The binder covered a surface of strands and adjoining loops, mixing aromatic, charged and small side chains, on a DUF5018-related domain-containing protein from Chitinophaga. All structures and outcomes here were computed, by comparing predicted interfaces, and none was measured.

The target sequence, possibly one domain of the protein: MYNNRFKWPAGCLVMLLFMFTSCLKKDLPDYPLWDKSEIDNVYVEHRYESGQIYNGKPVVAYQRLTVASKTVDAATNTISITLAVPAANGSFTDAERAKVSINKLWVYFDISTAATMKGTNGTPAPGDPANASKSLTYTVTAANGQQKNWTLNLKF

The starting design, a helical minibinder of 87 residues: DERSAVFQEQVDEAVELAERAGLSKDRVREEVRELLRHMFSERPKRRLLEVLRDIMRNAKTEEDKTRAYKVILKIQEYFAEYFGVEE

The predicted pose of the binder on its target:
């Protein structure tokens, strides 16, 4: 007796995308390209090893830092955030809390849906560890090619 | 072709990362199906990105969190190139 389980073969999705992308070029509605190049949300995290092991590797936990205040200067596309370190909780002990440093933070963004983003002028890619003692700079590019250069300032 | 293969590669990566994070693989697949049914709507794009962000937040290793974020970046590039219209 054989056992059949339905699996989604990798080739099935590729075939569907091939069919749709070909029709898309021919049948694309005359809609304007999405023109948004905004940063909608900023998340700042401290990462640490939790002390747990999963599949032979240390589990990296994170602690999201509190946004105590946030200002946006639309004239310069500058976001300024004052951070606070939340109280100890679970594996985020008082000892681990004391390790939080402006010199090594992880920054993530929600940006406009059809936009792209990259770090500039030595700023690491979003999601890589960054030294935020200096301004962090990014370019957000809309689907229509319009760009905004954003500056992020973080302090405690 | 090449572009479809790149998108499929990112979907496969997301499914693997969902499983490694202890999340449902089916949610990634369902949101991709919804996206393909409504290619010109913003909501399916936003929902897929929300699923990918959930995978990133629940990743159990730094490596997997970084991999998940790279998927997000590539999917947003794909949206900008092929699905960047507003209905």
């Amino acid at each position: 007796m054989y056992n059949n389980r339905f699996k989604w073969p990798a080739g099935c999705l590729v075939m569907l995308l091939f069919m749709f992308t070909s029709c898309l070029k021919k049948d694309l509605p005359d809609y304007p390209l999405w023109d948004k190049s905004e940063i909608d949300n900023v998340y700042v995290e401290h990462r640490y090893e939790s002390g747990q092991i999963y599949n032979g590797k240390p589990v990296v936990a994170y602690q999201r830092l509190t946004v105590a205040s946030k200002t946006v200067d639309a004239a310069t596309n500058t976001i300024s955030i004052t951070l606070a370190v939340p109280a100890a909780n679970g594996s985020f002990t008082d000892a681990e809390r004391a390790k939080v440093s402006i010199n090594k933070l992880w920054v993530y963004f929600d940006i406009s849906t059809a936009a792209t983003m990259k770090g500039t002028n030595g700023t690491p890619a979003p999601g890589d560890p960054a030294n935020a003692s200096k301004s962090l700079t990014y370019t957000v590019t809309a689907a229509n090619g319009q760009q905004k250069n954003w500056t992020l300032n973080l302090k405690f | 072709d090449e572009r479809s293969a790149v998108f499929q590669e990112q979907v496969d990566e997301a499914v693997e990362l969902a499983e490694r994070a202890g999340l449902s693989k089916d949610r990634v697949r369902e949101e991709v199906r919804e996206l393909l049914r409504h290619m010109f709507s913003e909501r399916p794009k936003r929902r897929l990105l929300e699923v990918l962000r959930d995978i990133m937040r629940n990743a159990k290793t730094e490596e997997d969190k970084t991999r998940a974020y790279k998927v997000i970046l590539k999917i947003q590039e794909y949206f900008a190139e092929y699905f960047g219209v507003e209905e």

Each design was made from, and compared with, the best one so far, called the parent.

Introducing E42K, Q76R and A80R into the binder lowered its predicted affinity. In the parent, Glu42 on helix 3 lay against the target's Trp34 and hydrogen-bonded to its Thr113. On helix 4, Gln76 met the target's Ile111 and Ser112 backbone, while Ala80 made only glancing contact. The variant could not be placed reliably, leaving the cause unclear.

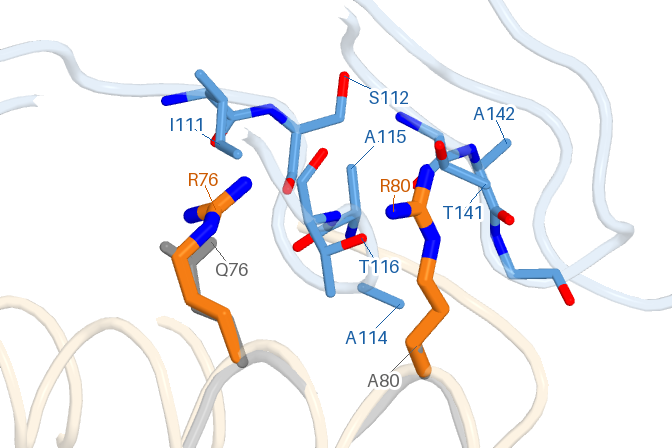
Q76R and A80R laid onto the parent's pose near target Ile111, Ser112 and Thr116, with old side chains gray, new ones orange and target residues blue. Dashes in these pictures mark polar contacts in a single prediction; some don't hold up in repeat predictions, and the text doesn't count them.

The design with K45R, G84A and E86Q was predicted to bind far better, and became the parent. Arg45 kept the lysine's packing against target Thr113 and added a hydrogen bond, a natural role for a guanidinium group. Binder positions 84 and 86 gave up backbone hydrogen bonds to target Trp34 and Pro32. The binder also shifted, so the gain could not be assigned to the new bond alone.

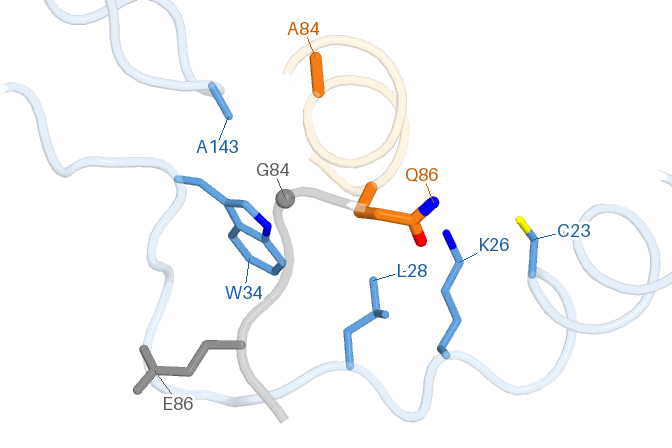
E86Q and G84A near target Leu28, Trp34 and Ala143, with the old binder laid onto the new pose.

According to the model, E87Q likely enhanced binding, and it was carried forward. The binder's last residue went from grazing target Trp34 and Asn144 to grazing Ala143 and Asn144. A negative charge was removed, but such faint contacts did not explain the gain.

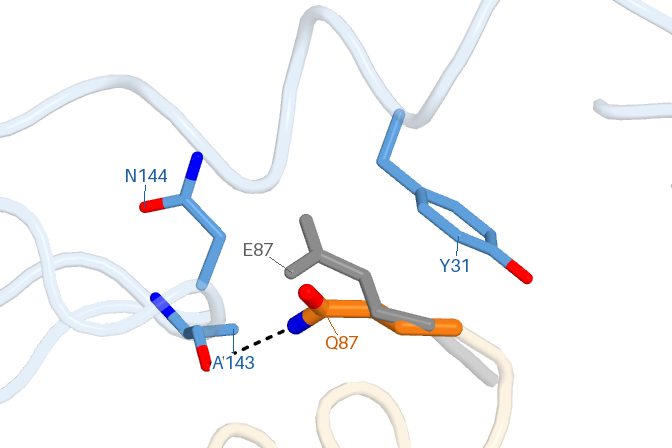
E87Q near target Tyr31, Ala143 and Asn144, with the old binder laid onto the new pose.

Following D54N, A59P and K60I, the modelled complex was far less stable. Binder positions 54 and 59 had little or no contact either way. In the binder's loop, Ile60 kept the backbone hydrogen bond to target Val60 but lost the lysine's packing against Tyr54. Proline and a beta-branched residue may have constrained this loop, and the pose moved.

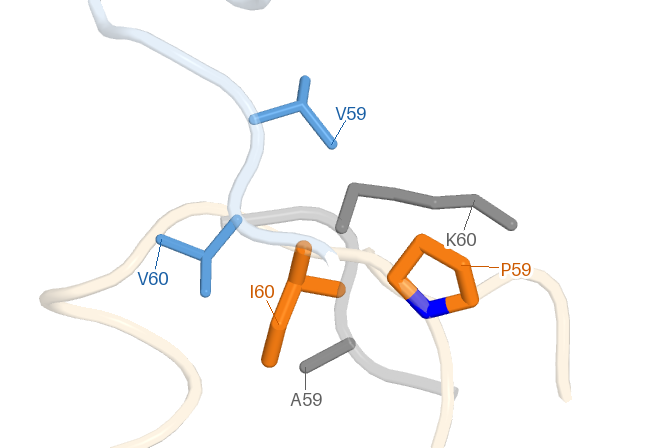
K60I and A59P beside target Val59 and Val60, with the old binder laid onto the new pose.

Q8E and L73A produced tighter predicted binding, and both were kept. Binder position 8, on helix 1, never steadily touched the target, and shortening Leu73 removed a slight contact with target Pro126. The binder's Tyr69 also left target Tyr108. Nothing in these contacts accounted for the improvement.

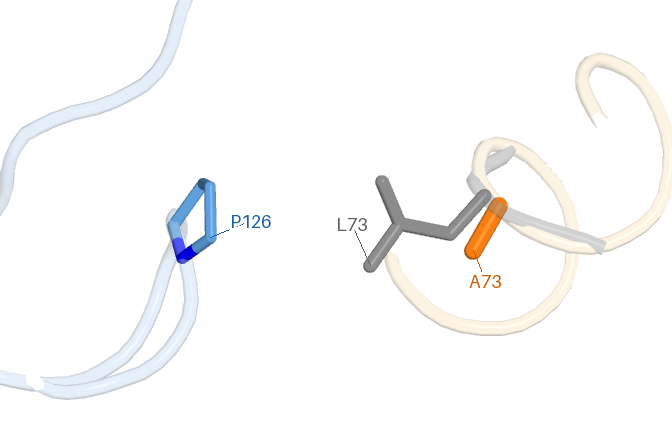
L73A beside target Pro126.

With K60G, K65R and F79M in place, the binder was expected to bind far worse, and its position became uncertain. Glycine removed the side chain that rested on target Tyr54, and arginine put a bulkier cation where Lys65 had fitted against target Arg47 and Val60. Either could have mattered, whereas the binder's Phe79 had only skimmed the surface.

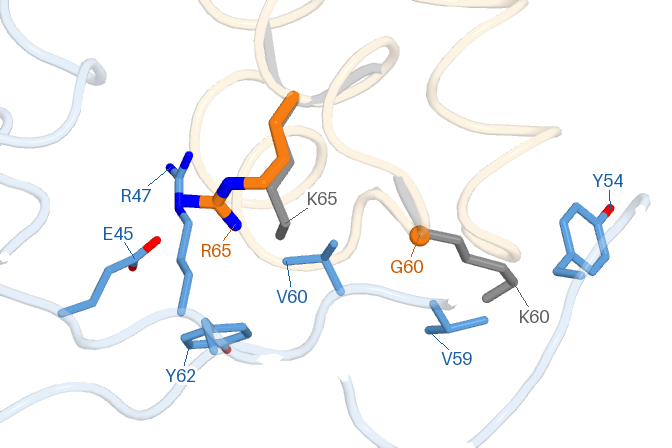
K65R and K60G laid onto the parent's pose near target Arg47, Tyr54 and Val60.

Introducing R46Y, R57L and F79M sharply lowered predicted affinity, leaving no dependable pose. On helix 3, Arg46 had formed a salt bridge with target Asp40, and Arg57 had lain against target Tyr62 and Tyr108, hydrogen-bonding to the latter. Tyrosine cannot supply that charge, nor leucine that bond, which may explain the loss.

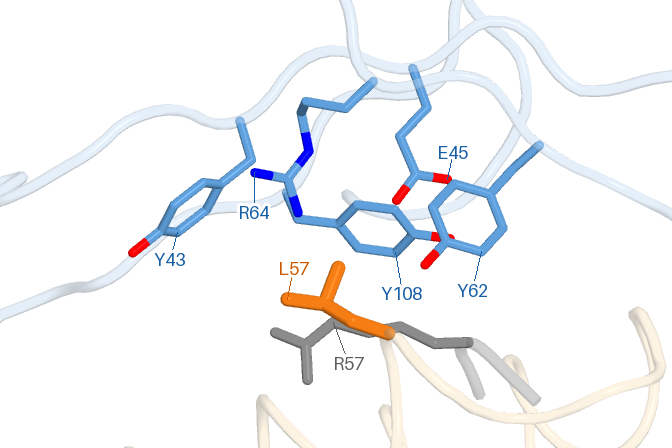
R57L among target Tyr62, Arg64 and Tyr108.

The design carrying R45L, N58R and Q76E was judged far worse in predicted binding and could not be positioned with confidence. Leucine could not reproduce the hydrogen bond from Arg45 to target Thr113, and glutamate brought a charge to where Gln76 had met the target's nonpolar Ile111. Both were plausible costs. The binder's Asn58 had made no lasting contact.

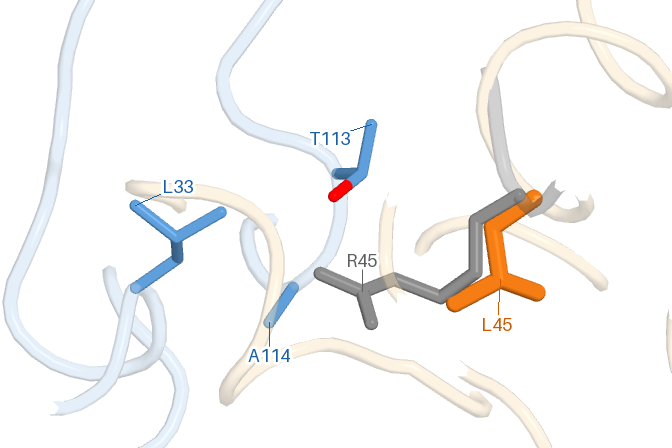
R45L laid onto the parent's pose near target Leu33, Thr113 and Ala114.

The model indicated that K70R, A80K and Q87V likely diminished binding greatly. Binder position 70 stayed off the interface, but Lys80 pressed against target Ala114, Thr116, Thr141 and Ala143, where alanine had hardly reached. Val87 touched target Tyr31 but lost the hydrogen bond that Gln87 made to it in this parent. The pose shifted and the binder's Gln76 left target Ile111, perhaps because the lysine needed room.

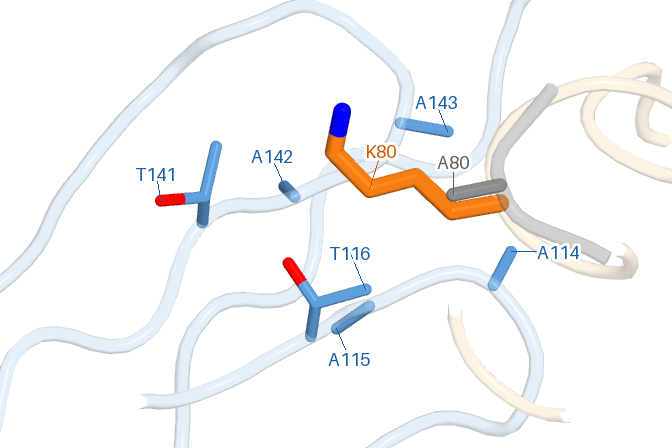
A80K near target Ala114, Thr116, Thr141 and Ala143, with the old binder laid onto the new pose.

After E42V, K65A and Y69W, the computed complex was much less stable. Trp69 added packing against target Tyr108 and Gly127 and a hydrogen bond to the Pro126 backbone, while Val42 reached target Asp30 as well as Leu33. However, Ala65 lost nearly all of the lysine's contact with target Arg47 and Val60, and the binder's Arg46 and Gln76 parted from target Asp40 and Ile111. These losses apparently outweighed the additions.

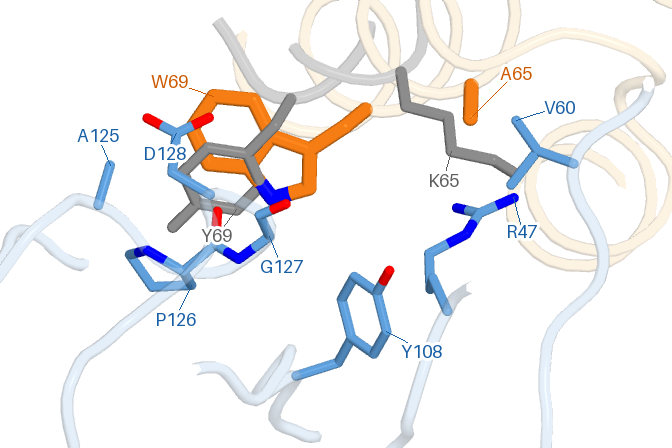
Y69W and K65A near target Arg47, Val60, Tyr108 and Pro126.

M56I alone produced much weaker predicted binding, with no trustworthy pose. Met56, on helix 3, had rested against target Tyr108. Isoleucine is also hydrophobic but is shorter and branches next to the backbone, suggesting that reach and shape mattered here.

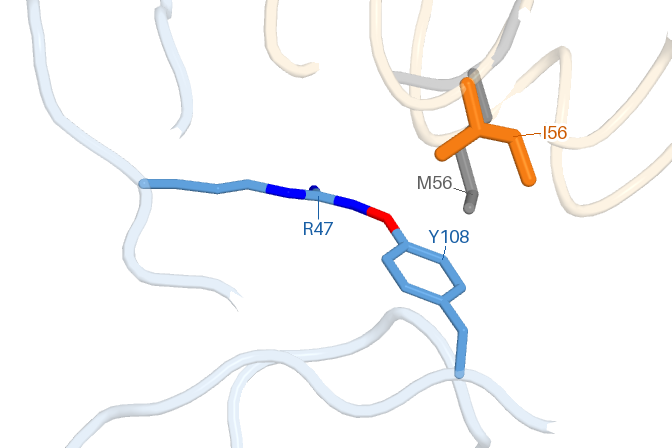
M56I beside target Arg47 and Tyr108.

With V11R, M56Y and E77K in place, the binder was expected to bind better, and this design became the parent. Tyr56 kept the contact with target Tyr108, lay against Arg47, and hydrogen-bonded to both Arg47 and the Gly127 backbone, although the binder's Glu62 lost its salt bridge to that arginine. Binder position 11 remained off the interface, and Lys77 touched target Thr116 less than glutamate had. The tyrosine's ring and hydroxyl offered a plausible explanation, but it was never tested alone.

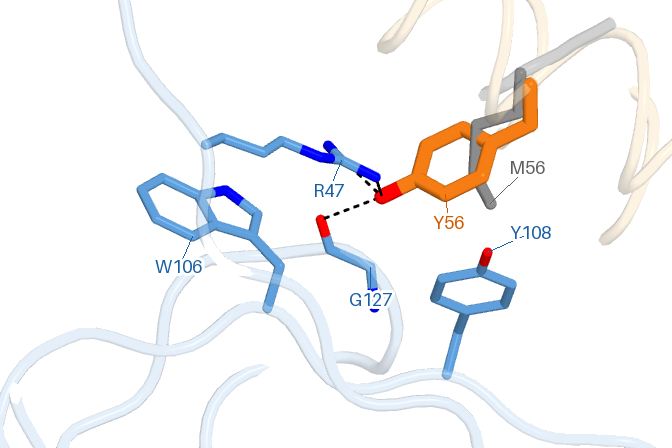
M56Y among target Arg47, Tyr108 and Gly127.

Introducing R20Y, R53E and Y56A greatly reduced predicted affinity. Reversing the charge at binder position 53 turned a salt bridge with target Asp110 into a likely repulsion, and Ala56 retained none of the tyrosine's contacts. Both positions also lost their hold on target Tyr108. The binder's Arg20 had only light contacts to lose.

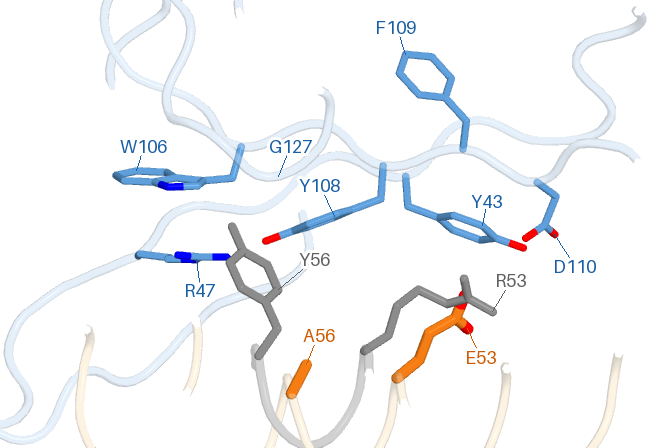
R53E and Y56A near target Arg47, Tyr108 and Asp110.

The design with R20S, R45W and Q87T was predicted to bind far worse. Arg45 had hydrogen-bonded to both the side chain and backbone of target Thr113, which tryptophan merely brushed, and the binder's Arg46 and Leu49 came away from that threonine too. Thr87 lost the glutamine's packing against target Trp34 and Asn144, while Ser20 remained peripheral. As with R45L, the result suggested that hydrophobic bulk was a poor substitute for arginine's bonds.

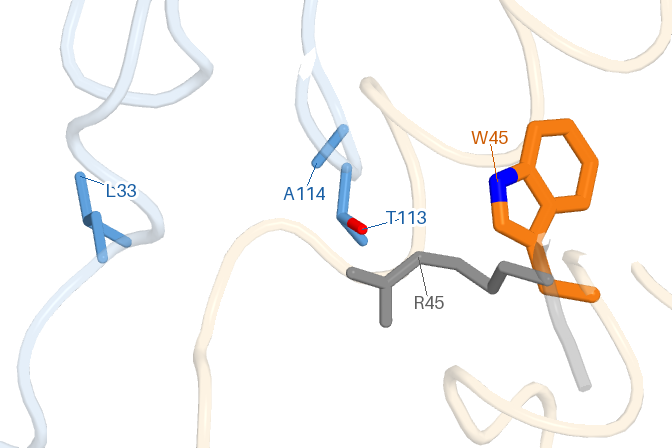
R45W near target Leu33, Thr113 and Ala114.

By the model's account, R20M and K65L likely weakened binding severely, and no reliable pose emerged. The binder's Arg20 had only grazed target Tyr54 and Asn55, whereas Lys65 had packed against target Arg47 and Val60. Removing the like charge beside that arginine brought no net benefit, possibly because lysine's long, slender chain fitted the site.

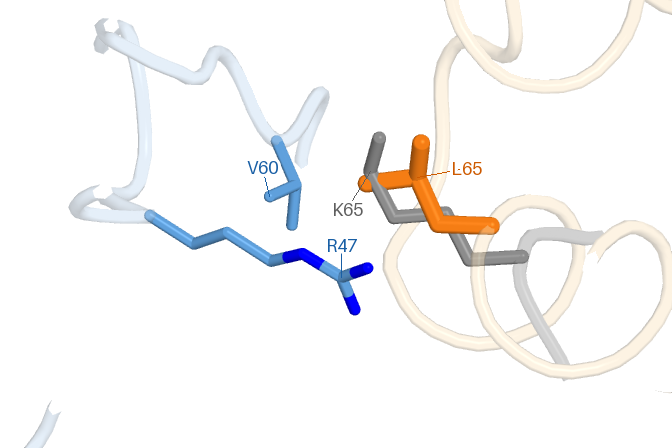
K65L beside target Arg47 and Val60.

Following L49A, E62A and Q76M, the predicted complex was far less stable and its arrangement unresolved. The alanines cut back side chains that had covered target Thr113 and Val60, respectively, and so may have loosened two separate patches. The binder's Gln76 by then made only marginal contact around target Ile111.

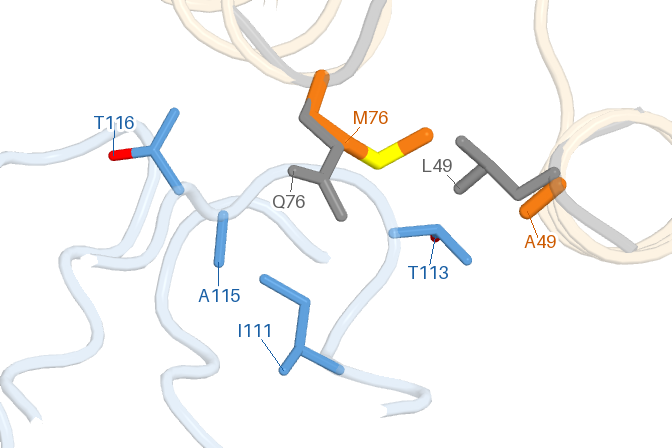
Q76M and L49A laid onto the parent's pose near target Ile111, Thr113 and Thr116.

K60L left predicted binding essentially unaltered, and the parent was retained. Like lysine, leucine lay against target Tyr54 and preserved the backbone hydrogen bond to Val60, while the binder's Tyr69 regained contact with target Tyr108. The charge at binder position 60 therefore seemed dispensable when that packing survived.

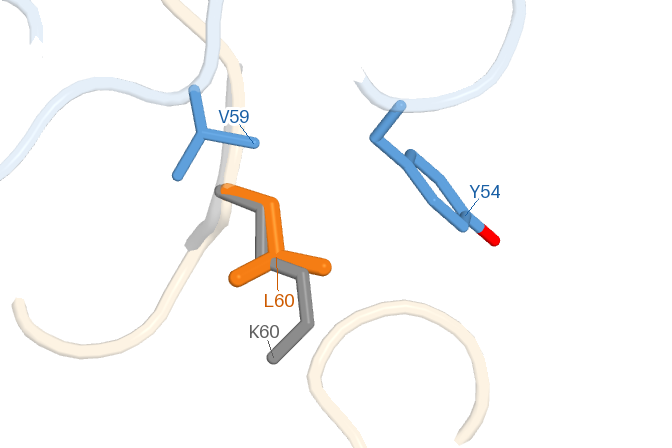
K60L beside target Tyr54 and Val59.

The best design carried Q8E, V11R, K45R, M56Y, L73A, E77K, G84A, E86Q and E87Q. Its interface was confidently modelled, and it was predicted to bind far better than the starting design.

Its sequence: DERSAVFEEQRDEAVELAERAGLSKDRVREEVRELLRHMFSERPRRRLLEVLRDIYRNAKTEEDKTRAYKVIAKIQKYFAEYFAVQQ

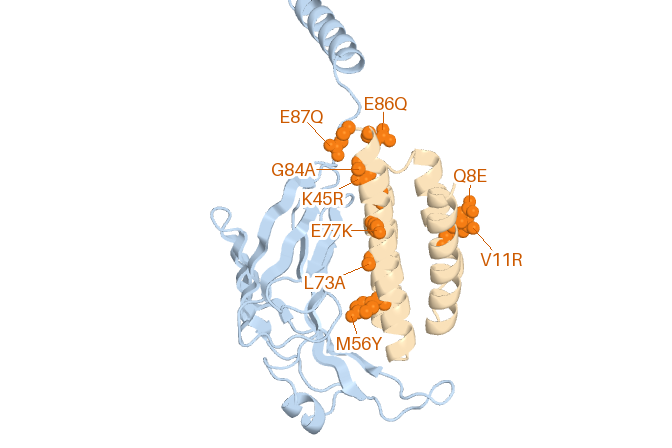
The whole final complex, with the target pale blue, the binder pale orange and side chains that differ from the start as orange spheres.

The predictions favored a binder whose helix 3 carried much of the interface: Arg45 and Leu49 against target Thr113, Arg46 and Arg53 paired with target Asp40 and Asp110, and Arg57 across target Tyr62 and Tyr108. Binder position 56 appeared to need enough reach for target Tyr108, with tyrosine adding hydrogen bonds to Arg47 and Gly127. In the following loop, either lysine or leucine at position 60 could cover target Tyr54. On helix 4, the best design kept Glu62 and Lys65 against target Val60 and Tyr69 against Pro126, and at the binder's end glutamine was preferred to glutamate.

The predictions disfavored isoleucine at binder position 56 most directly. They also went against designs that replaced the helix 3 arginines, Lys65 or Gln76, trimmed Leu49 and Glu62, put glycine or isoleucine at position 60, or placed a long cation at position 80. Those replacements always came with others, so each warning remained an inference.